The starting design was a 63-residue helical minibinder that sat against the N-terminal region of a restriction endonuclease from Alphaproteobacteria. All structures and binding outcomes described here were computed, not measured.

Target sequence: MPDFLPDVPVDALLAALLAAPGNEVKTGKFDSPESSSALAINAFGWFLNRPDLFPMLPGGMGQVREVRVEAEMRFPWDGGKHPFMDAVLVTDRYLIGVESKRYEPFRPLKTNKFGENFDRKAWGEKMEGYTRLRRTHANGARRFGCLDDAELVKDAYGLRTQAHQLRLRPVLLYLYAEPTAWANGKPVDPAKIAAHRADVALFSESVAGDEVEFVPMDWGQMLAMWGRGKMALADHAGRVAQRFGPL

Starting binder sequence: SNFFYRQLKKDEKAREIFLELISEFRKTGDLEAYERKTRETGLSPDSIQAILKFVELVAEFMR

The two are predicted to dock like this:
């Protein structure tokens, strides 16, 4: 059975993990010392019963009224695989999907292809930046060495689809760690940290002005924001940093 | 709530059966088969209740 941080709704979090693809509980991947799922579900799962404690989001996004974890953001077709966001934050006007990365940007990227349905859908002129990134990726151009561009484009398409149905404005919050060391204590290559930052800037620039707002943030910034919140949240941020650091 | 998690954590046999039943339910979506197999396990009433309760939570996340 997985181990969870204090004061999280463990029954609900375990159920969310068991419902998600990949079955990380049964395979034991959730218990890995480098698990990104363990980080995300413990950090955001704390808010499931306390969404009002999530700090006011910048850019006029407003007060969070609902937090979900392991949330599916389906494409506008049946069948196949659909994105699961690590967390979703809902405000009066925004659907904010959180894609959390821990060590993944510092490992070799896996092949991630687009099926035929992405070409059959007319995504519209307000998604042209994401669509150009999709087409560039599909043509074999290697613009991103650390950042998983195909995954983020898929996340954006899923968020856009769900946000339209909900009459909300979609936001893709890319929440990434910058760990100084692997779990075994060996240093993470600083050149890869820098390359990932350049990838984030390039991705941001490529989709600027599209209807799915791309908001990059590192885990250090997120935890600092929580640390300036109410005492219970500041304590939670400390427990996240202690359990899952360096971030 | 952590009540059902704690029940399955302390009953290792029930935990192993639960993970197998949930894995099958995730693949099939067949709630009736899940409930029938759970009741046929011979586990304690508290463990059966925990296993039956968890599938309700899992089903909510699968919708």
């Amino acid at each position: 059975m997985p181990d969870f941080l204090p004061d999280v709704p463990v029954d609900a979090l375990l159920a969310a993990l068991l419902a998600a693809p990949g079955n990380e509980v049964k395979t034991g991947k959730f218990d890995s010392p480098e698990s990104s799922s363990a980080l995300a579900i413990n950090a955001f799962g704390w808010f499931l019963n306390r969404p009002d404690l999530f700090p006011m989001l910048p850019g006029g996004m407003g007060q969070v009224r609902e937090v979900r974890v392991e949330a599916e953001m389906r494409f506008p077709w049946d069948g196949g695989k659909h994105p699961f966001m690590d967390a979703v934050l809902v405000t009066d006007r925004y659907l904010i999907g959180v894609e959390s990365k821990r060590y993944e940007p510092f490992r070799p990227l896996k092949t991630n292809k687009f099926g035929e349905n992405f070409d059959r859908k007319a995504w519209g002129e307000k998604m042209e930046g994401y669509t150009r990134l999709r087409r560039t990726h599909a043509n074999g151009a290697r613009r991103f060495g650390c950042l998983d561009d195909a995954e983020l484009v898929k996340d954006a398409y899923g968020l856009r689809t769900q946000a339209h149905q909900l009459r909300l404005r979609p936001v893709l919050l890319y929440l990434y760690a910058e760990p100084t060391a692997w779990a075994n204590g060996k240093p993470v290559d600083p050149a890869k940290i820098a390359a990932h930052r350049a990838d984030v800037a390039l991705f941001s620039e490529s989709v600027a002005g599209d209807e799915v707002e791309f908001v990059p943030m590192d885990w250090g910034q997120m935890l600092a924001m929580w640390g300036r919140g109410k005492m219970a949240l500041a304590d939670h941020a400390g427990r996240v940093a202690q359990r899952f650091g360096p971030l | 709530s952590n009540f059902f998690y704690r029940q399955l954590k302390k009953d290792e046999k029930a935990r192993e059966i639960f993970l197998e039943l949930i894995s099958e339910f995730r693949k099939t979506g067949d709630l009736e088969a899940y409930e029938r197999k759970t009741r046929e396990t011979g586990l304690s009433p508290d463990s059966i209740q925990a296993i039956l309760k968890f599938v309700e939570l899992v089903a909510e996340f699968m919708r």

The binder's S1, F4 and Y5 hydrogen-bonded to target D11. From binder helix 2, R15, F18, I22 and R26 reached across target M1, L18 and A19, while E20 formed a salt bridge with target K26. Helix 4 laid F54, L57, V58, F61 and M62 along the target helix from D11 to A19.

The first mutant combined L57->H and V58->L, and the predicted advantage went to the starting design. In helix 4, L57 had rested on target D11 and A15, and V58 on A15, L18 and A19. The mutant could not be placed reliably, so its contacts were unknown. A polar histidine or a bulkier leucine may have fitted this alanine-rich face poorly.

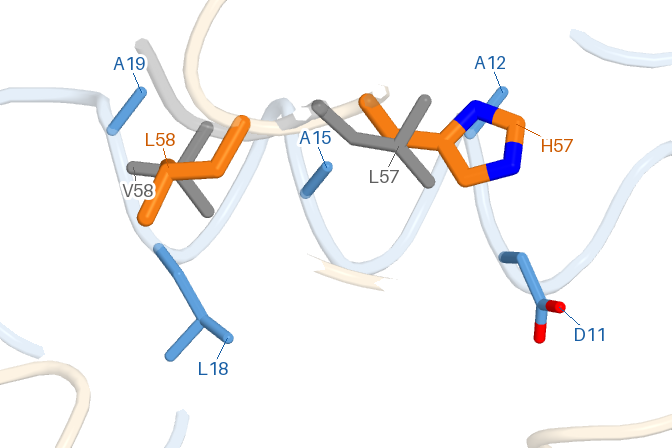
V58->L and L57->H are shown near target D11, A15, L18 and A19, with old side chains gray, new ones orange and target residues blue. Each close-up shows one of several predicted models, with close polar atoms joined by dashes; only those that persist from model to model count as bonds in the text.

With Y5->W and L57->A built in, the target was expected to find the binder a looser partner. Y5, in helix 1, had touched target M1, F4 and V10 and hydrogen-bonded to the P2 backbone. No dependable pose emerged, but tryptophan lacks the tyrosine hydroxyl and alanine offers less surface than leucine, so either edit could have cost binding.

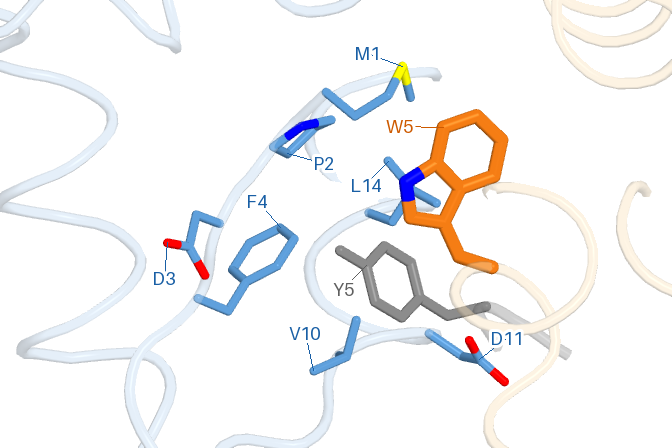
Y5->W is shown among target M1, P2, F4, V10 and D11.

The affinity of the mutant with F3->L and L57->Y was estimated to be lower than that of the starting design. Binder F3 had only grazed target D11, whereas L57 had lain against D11 and A15. Tyrosine may have been too bulky there, though the mutant's placement was too uncertain to tell.

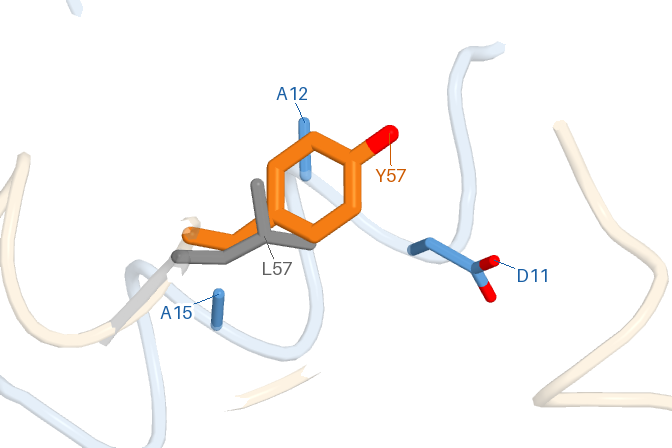
L57->Y is shown beside target D11, A12 and A15.

Weighed against F18->Y with L57->M, the starting design kept the predicted advantage. Binder F18 had covered target L18, a nonpolar contact where an added hydroxyl might be costly to bury, and methionine brought extra flexibility to position 57. Without a trustworthy pose, the contacts could not settle the cause.

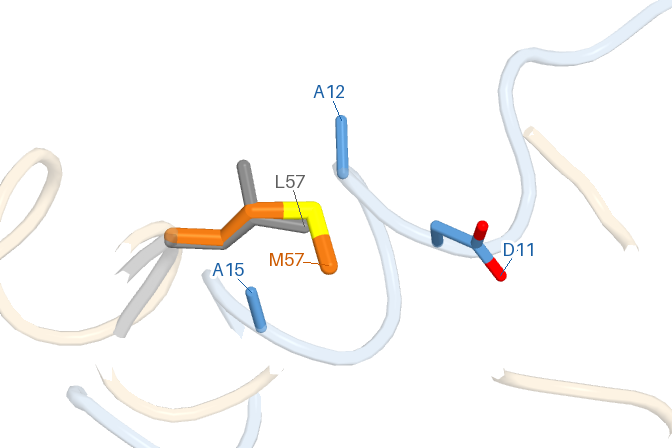
L57->M is shown beside target D11, A12 and A15.

Introducing F54->D and V58->M was predicted to give the target a much looser partner. F54, in helix 4, had leaned on target D11 and L14, with V58 covering the adjoining hydrophobic patch. The new arrangement was unresolved, but swapping an aromatic ring for a negative charge near D11 plausibly both removed packing and introduced repulsion.

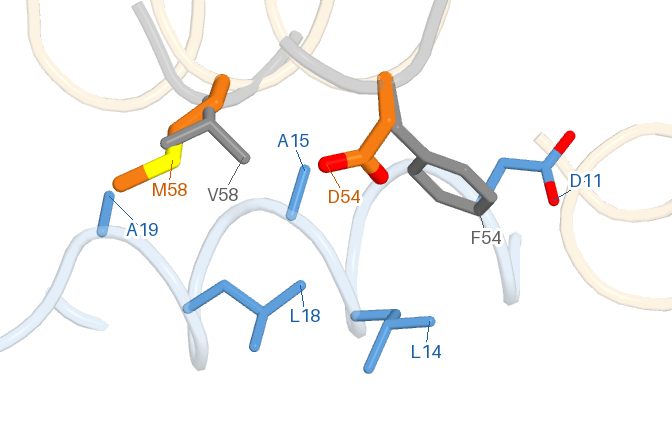
V58->M and F54->D are overlaid on the earlier pose, near target D11, L14, A15, L18 and A19.

For L8->P with R26->L, estimated affinity fell far below that of the starting design. Binder L8 had scarcely reached target M1, while R26 had hydrogen-bonded to the A19 backbone. No reliable complex was obtained. Proline may have disrupted helix 1, and a leucine side chain cannot donate a hydrogen bond.

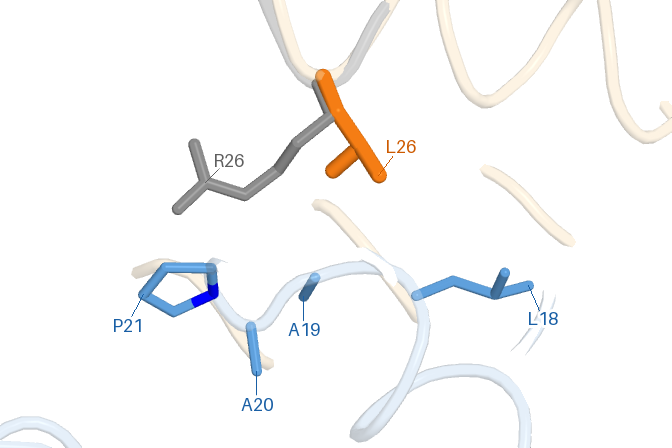
R26->L is overlaid on the earlier pose, near target L18, A19, A20 and P21.

The next mutant paired S1->R with Y5->R, and the computed advantage lay heavily with the starting design. Both original residues had hydrogen-bonded to target D11, and Y5 had also supplied aromatic packing. Losing that ring may have outweighed any attraction between the arginines and D11, although their positions could not be established.

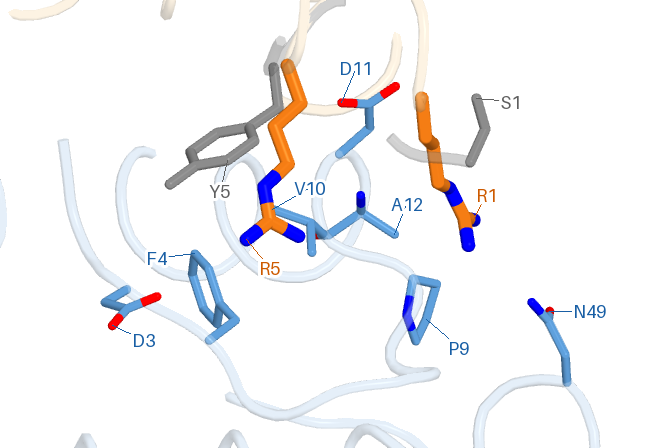
Y5->R and S1->R are overlaid on the earlier pose, near target D3, F4, V10 and D11.

With F4->L and S23->D, the target was expected to find the binder a much tighter partner. S23, in helix 2, had only brushed target N23 and K26, whereas the aspartate hydrogen-bonded to N23 and formed a salt bridge with K26. Binder L4 kept the backbone hydrogen bond to target D11 and added packing there. Binder F3 gained a backbone bond to D11, while R26 lost its bond to target A19. Charge pairing was a likely contributor, though neither edit was tested alone. Both were carried forward in the best design so far.

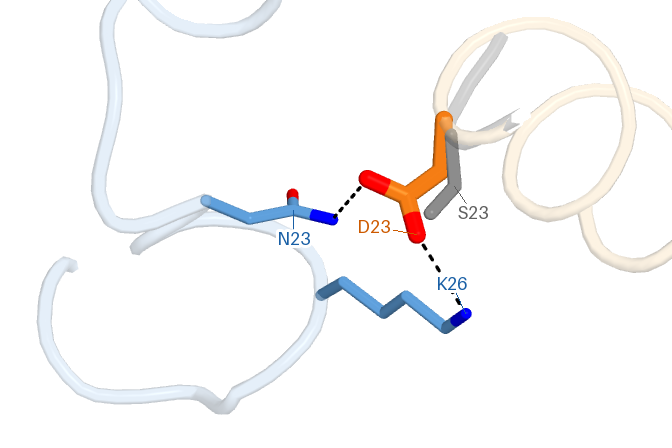
S23->D is shown beside target N23 and K26.

The affinity of the mutant with D23->Q and M62->W was estimated to be far lower than that of the best design so far. Neutral glutamine lost the salt bridge to target K26 and the hydrogen bond to N23. Binder W62 and R26 gained bonds to the target backbone, and F61 traded target A12 for A19, but these changes apparently did not make up for the missing charge.

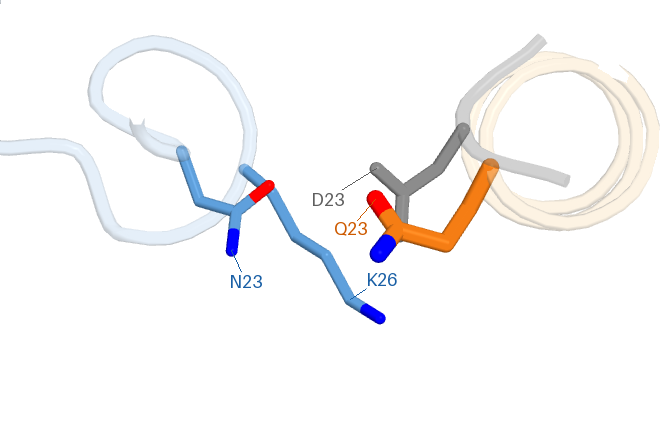
D23->Q is shown beside target N23 and K26.

Against I22->Y with D23->S, the best design so far held a large predicted advantage. Serine removed the charge that had paired with target K26, and tyrosine put a larger ring where I22 had met target L18. Either could have mattered, and the mutant had no credible pose to distinguish them.

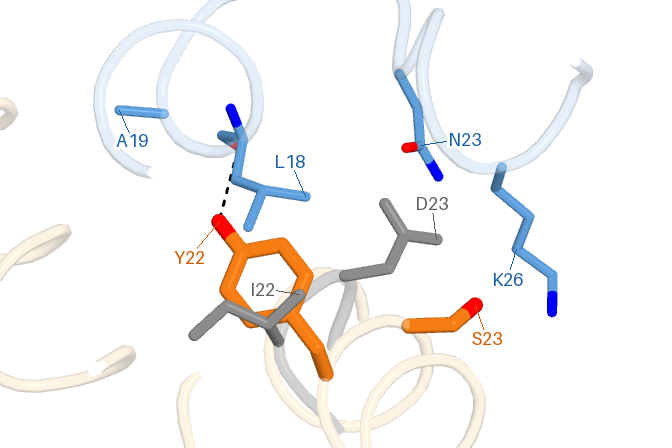
D23->S and I22->Y are shown near target L18, A19, N23 and K26.

Building in N2->W and F54->W was predicted to make the binder a far looser partner. Both tryptophans kept their predecessors' contacts, W2 with target V10 and W54 with D11, L14 and A15. Binder Y5 gained target L14, but F3 lost its backbone bond to D11 and L4 its packing there. The added bulk may have disturbed the fit around D11.

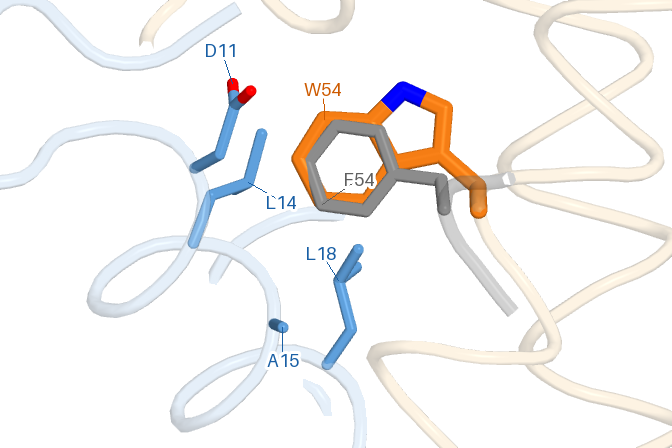
F54->W is shown against target D11, L14, A15 and L18.

For D23->N with R26->P, estimated affinity was far below that of the best design so far. Asparagine, similar to aspartate in shape but uncharged, still touched target K26 without forming a salt bridge. Proline gave up the contact with target A19, hardly reached L18 and may have strained helix 2. Binder F54 picked up target L18, while L4 lost its packing on D11.

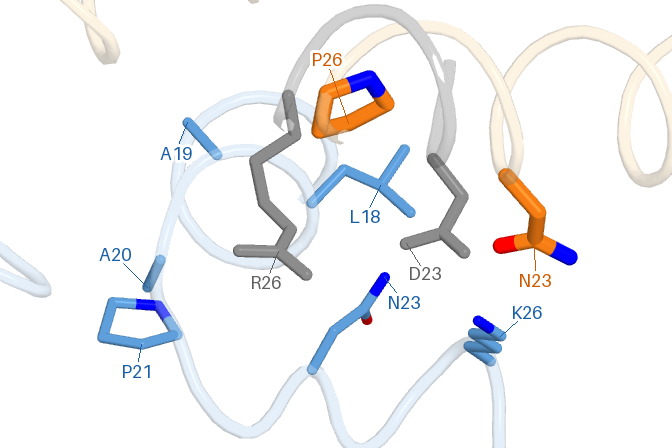
D23->N and R26->P are shown near target L18, A19, N23 and K26.

When F3->E with R26->K was compared with the best design so far, the predicted advantage went to the mutant. Where arginine had simply rested on target A19, the binder's new lysine lay against L18 and hydrogen-bonded to the backbones of L18, A20 and G22. Its ammonium group probably suited the exposed carbonyls at the end of the target helix. E3 kept the backbone bond to target D11, and its share of the gain was unknown. Binder D23 and F54 lost some packing, but both edits were carried forward.

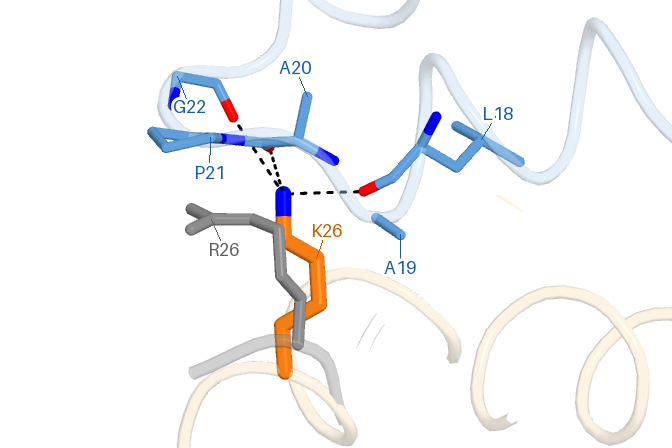
R26->K is shown beside target L18, A19, A20 and G22.

With L4->N and R15->F added, the target was expected to find the binder a tighter partner. N4 retained the earlier contacts with target D11 and added a hydrogen bond, as an amide can to a carboxylate. R15 had touched only target M1, whereas F15 spread over the nonpolar M1, P2 and V25. Binder N2 gained a bond to the target V10 backbone, Y5 reached L14 and L19 reached target K26, although E3 lost its bond to D11. Either edit could have helped, and both were kept.

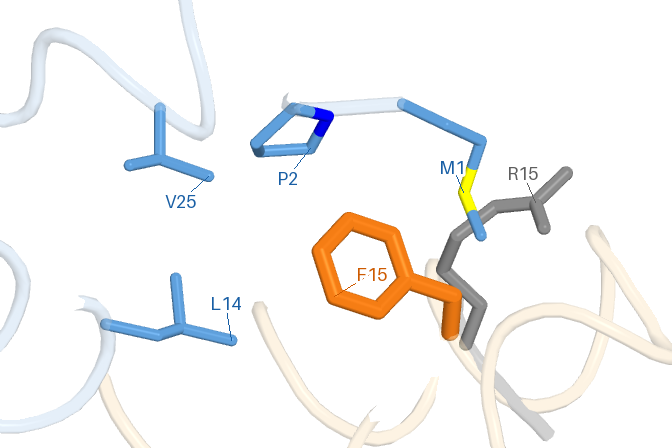
R15->F is shown among target M1, P2, L14 and V25.

The affinity of the mutant with N2->L and L19->K was estimated to be much lower than that of the best design so far. L2 lost the hydrogen bond and packing with target V10, while binder S1 lost its bonds to D11 and N4 its packing there, suggesting that the binder's N-terminus had come loose. K19 made only glancing contact with target V25 and K26, where leucine had packed, perhaps because the lysines repelled each other.

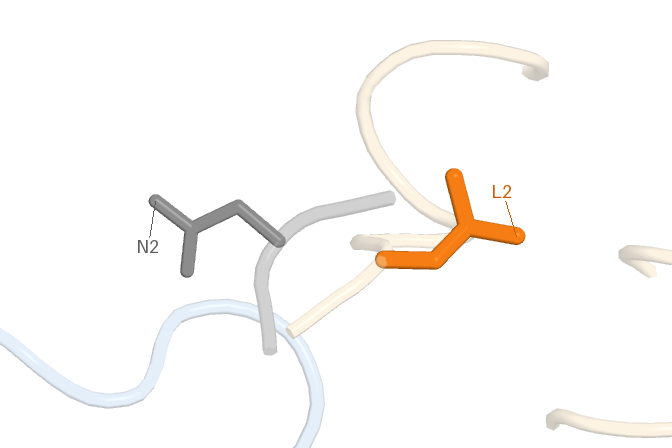
N2->L is shown with the old binder overlaid on the new pose and no target residue near enough to draw.

Set against E12->W with F15->M, the best design so far had the predicted advantage. Binder position 12 made no steady target contact with either side chain. M15 kept target M1 but lost P2 and V25, and binder Y5 and L19 lost target L14 and K26, respectively. Like arginine earlier, flexible methionine seemed to cover this patch less well than a ring.

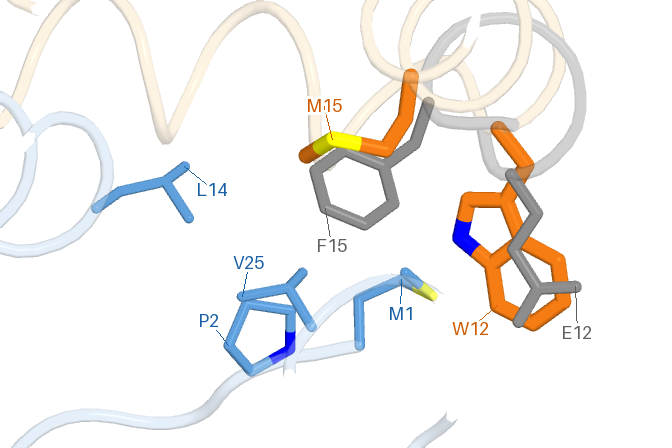
F15->M and E12->W are shown with target M1, P2, L14 and V25.

The best design overall carried F3->E, F4->N, R15->F, S23->D and R26->K relative to the start. It was predicted to bind far better than the starting design, and its interface was modelled with confidence.

Final binder sequence: SNENYRQLKKDEKAFEIFLELIDEFKKTGDLEAYERKTRETGLSPDSIQAILKFVELVAEFMR

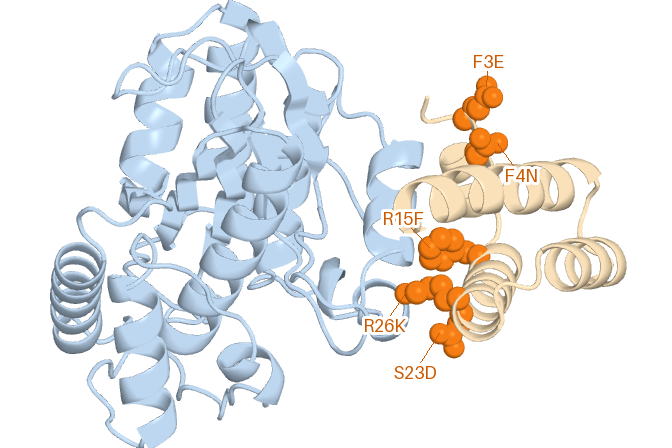
The whole final complex is shown with the target pale blue, the binder pale orange and side chains that differ from the start as orange spheres.

The predictions favored a binder that surrounded target V10 and D11 with hydrogen bonds, using small polar residues at S1, N2 and N4 and the backbone of Y5, whose ring also supplied packing. Along helix 2, they favored an aromatic ring at position 15 for target M1, P2 and V25, leucine at 19, acidic side chains at 20 and 23 facing target K26, and lysine at 26 for the backbone at the end of the target helix. Binder F18, F54, L57, V58, F61 and M62 provided hydrophobic cover along that helix.

The predictions disfavored neutralizing position 23, placing proline in the helices, putting charge at 5, 19 or 54, and using large nonpolar residues at 2. No mutant that altered F54, L57 or V58 came out ahead. Because the edits all came in pairs, each single-position preference remained an inference, with the negative charge at 23 among the most consistently supported.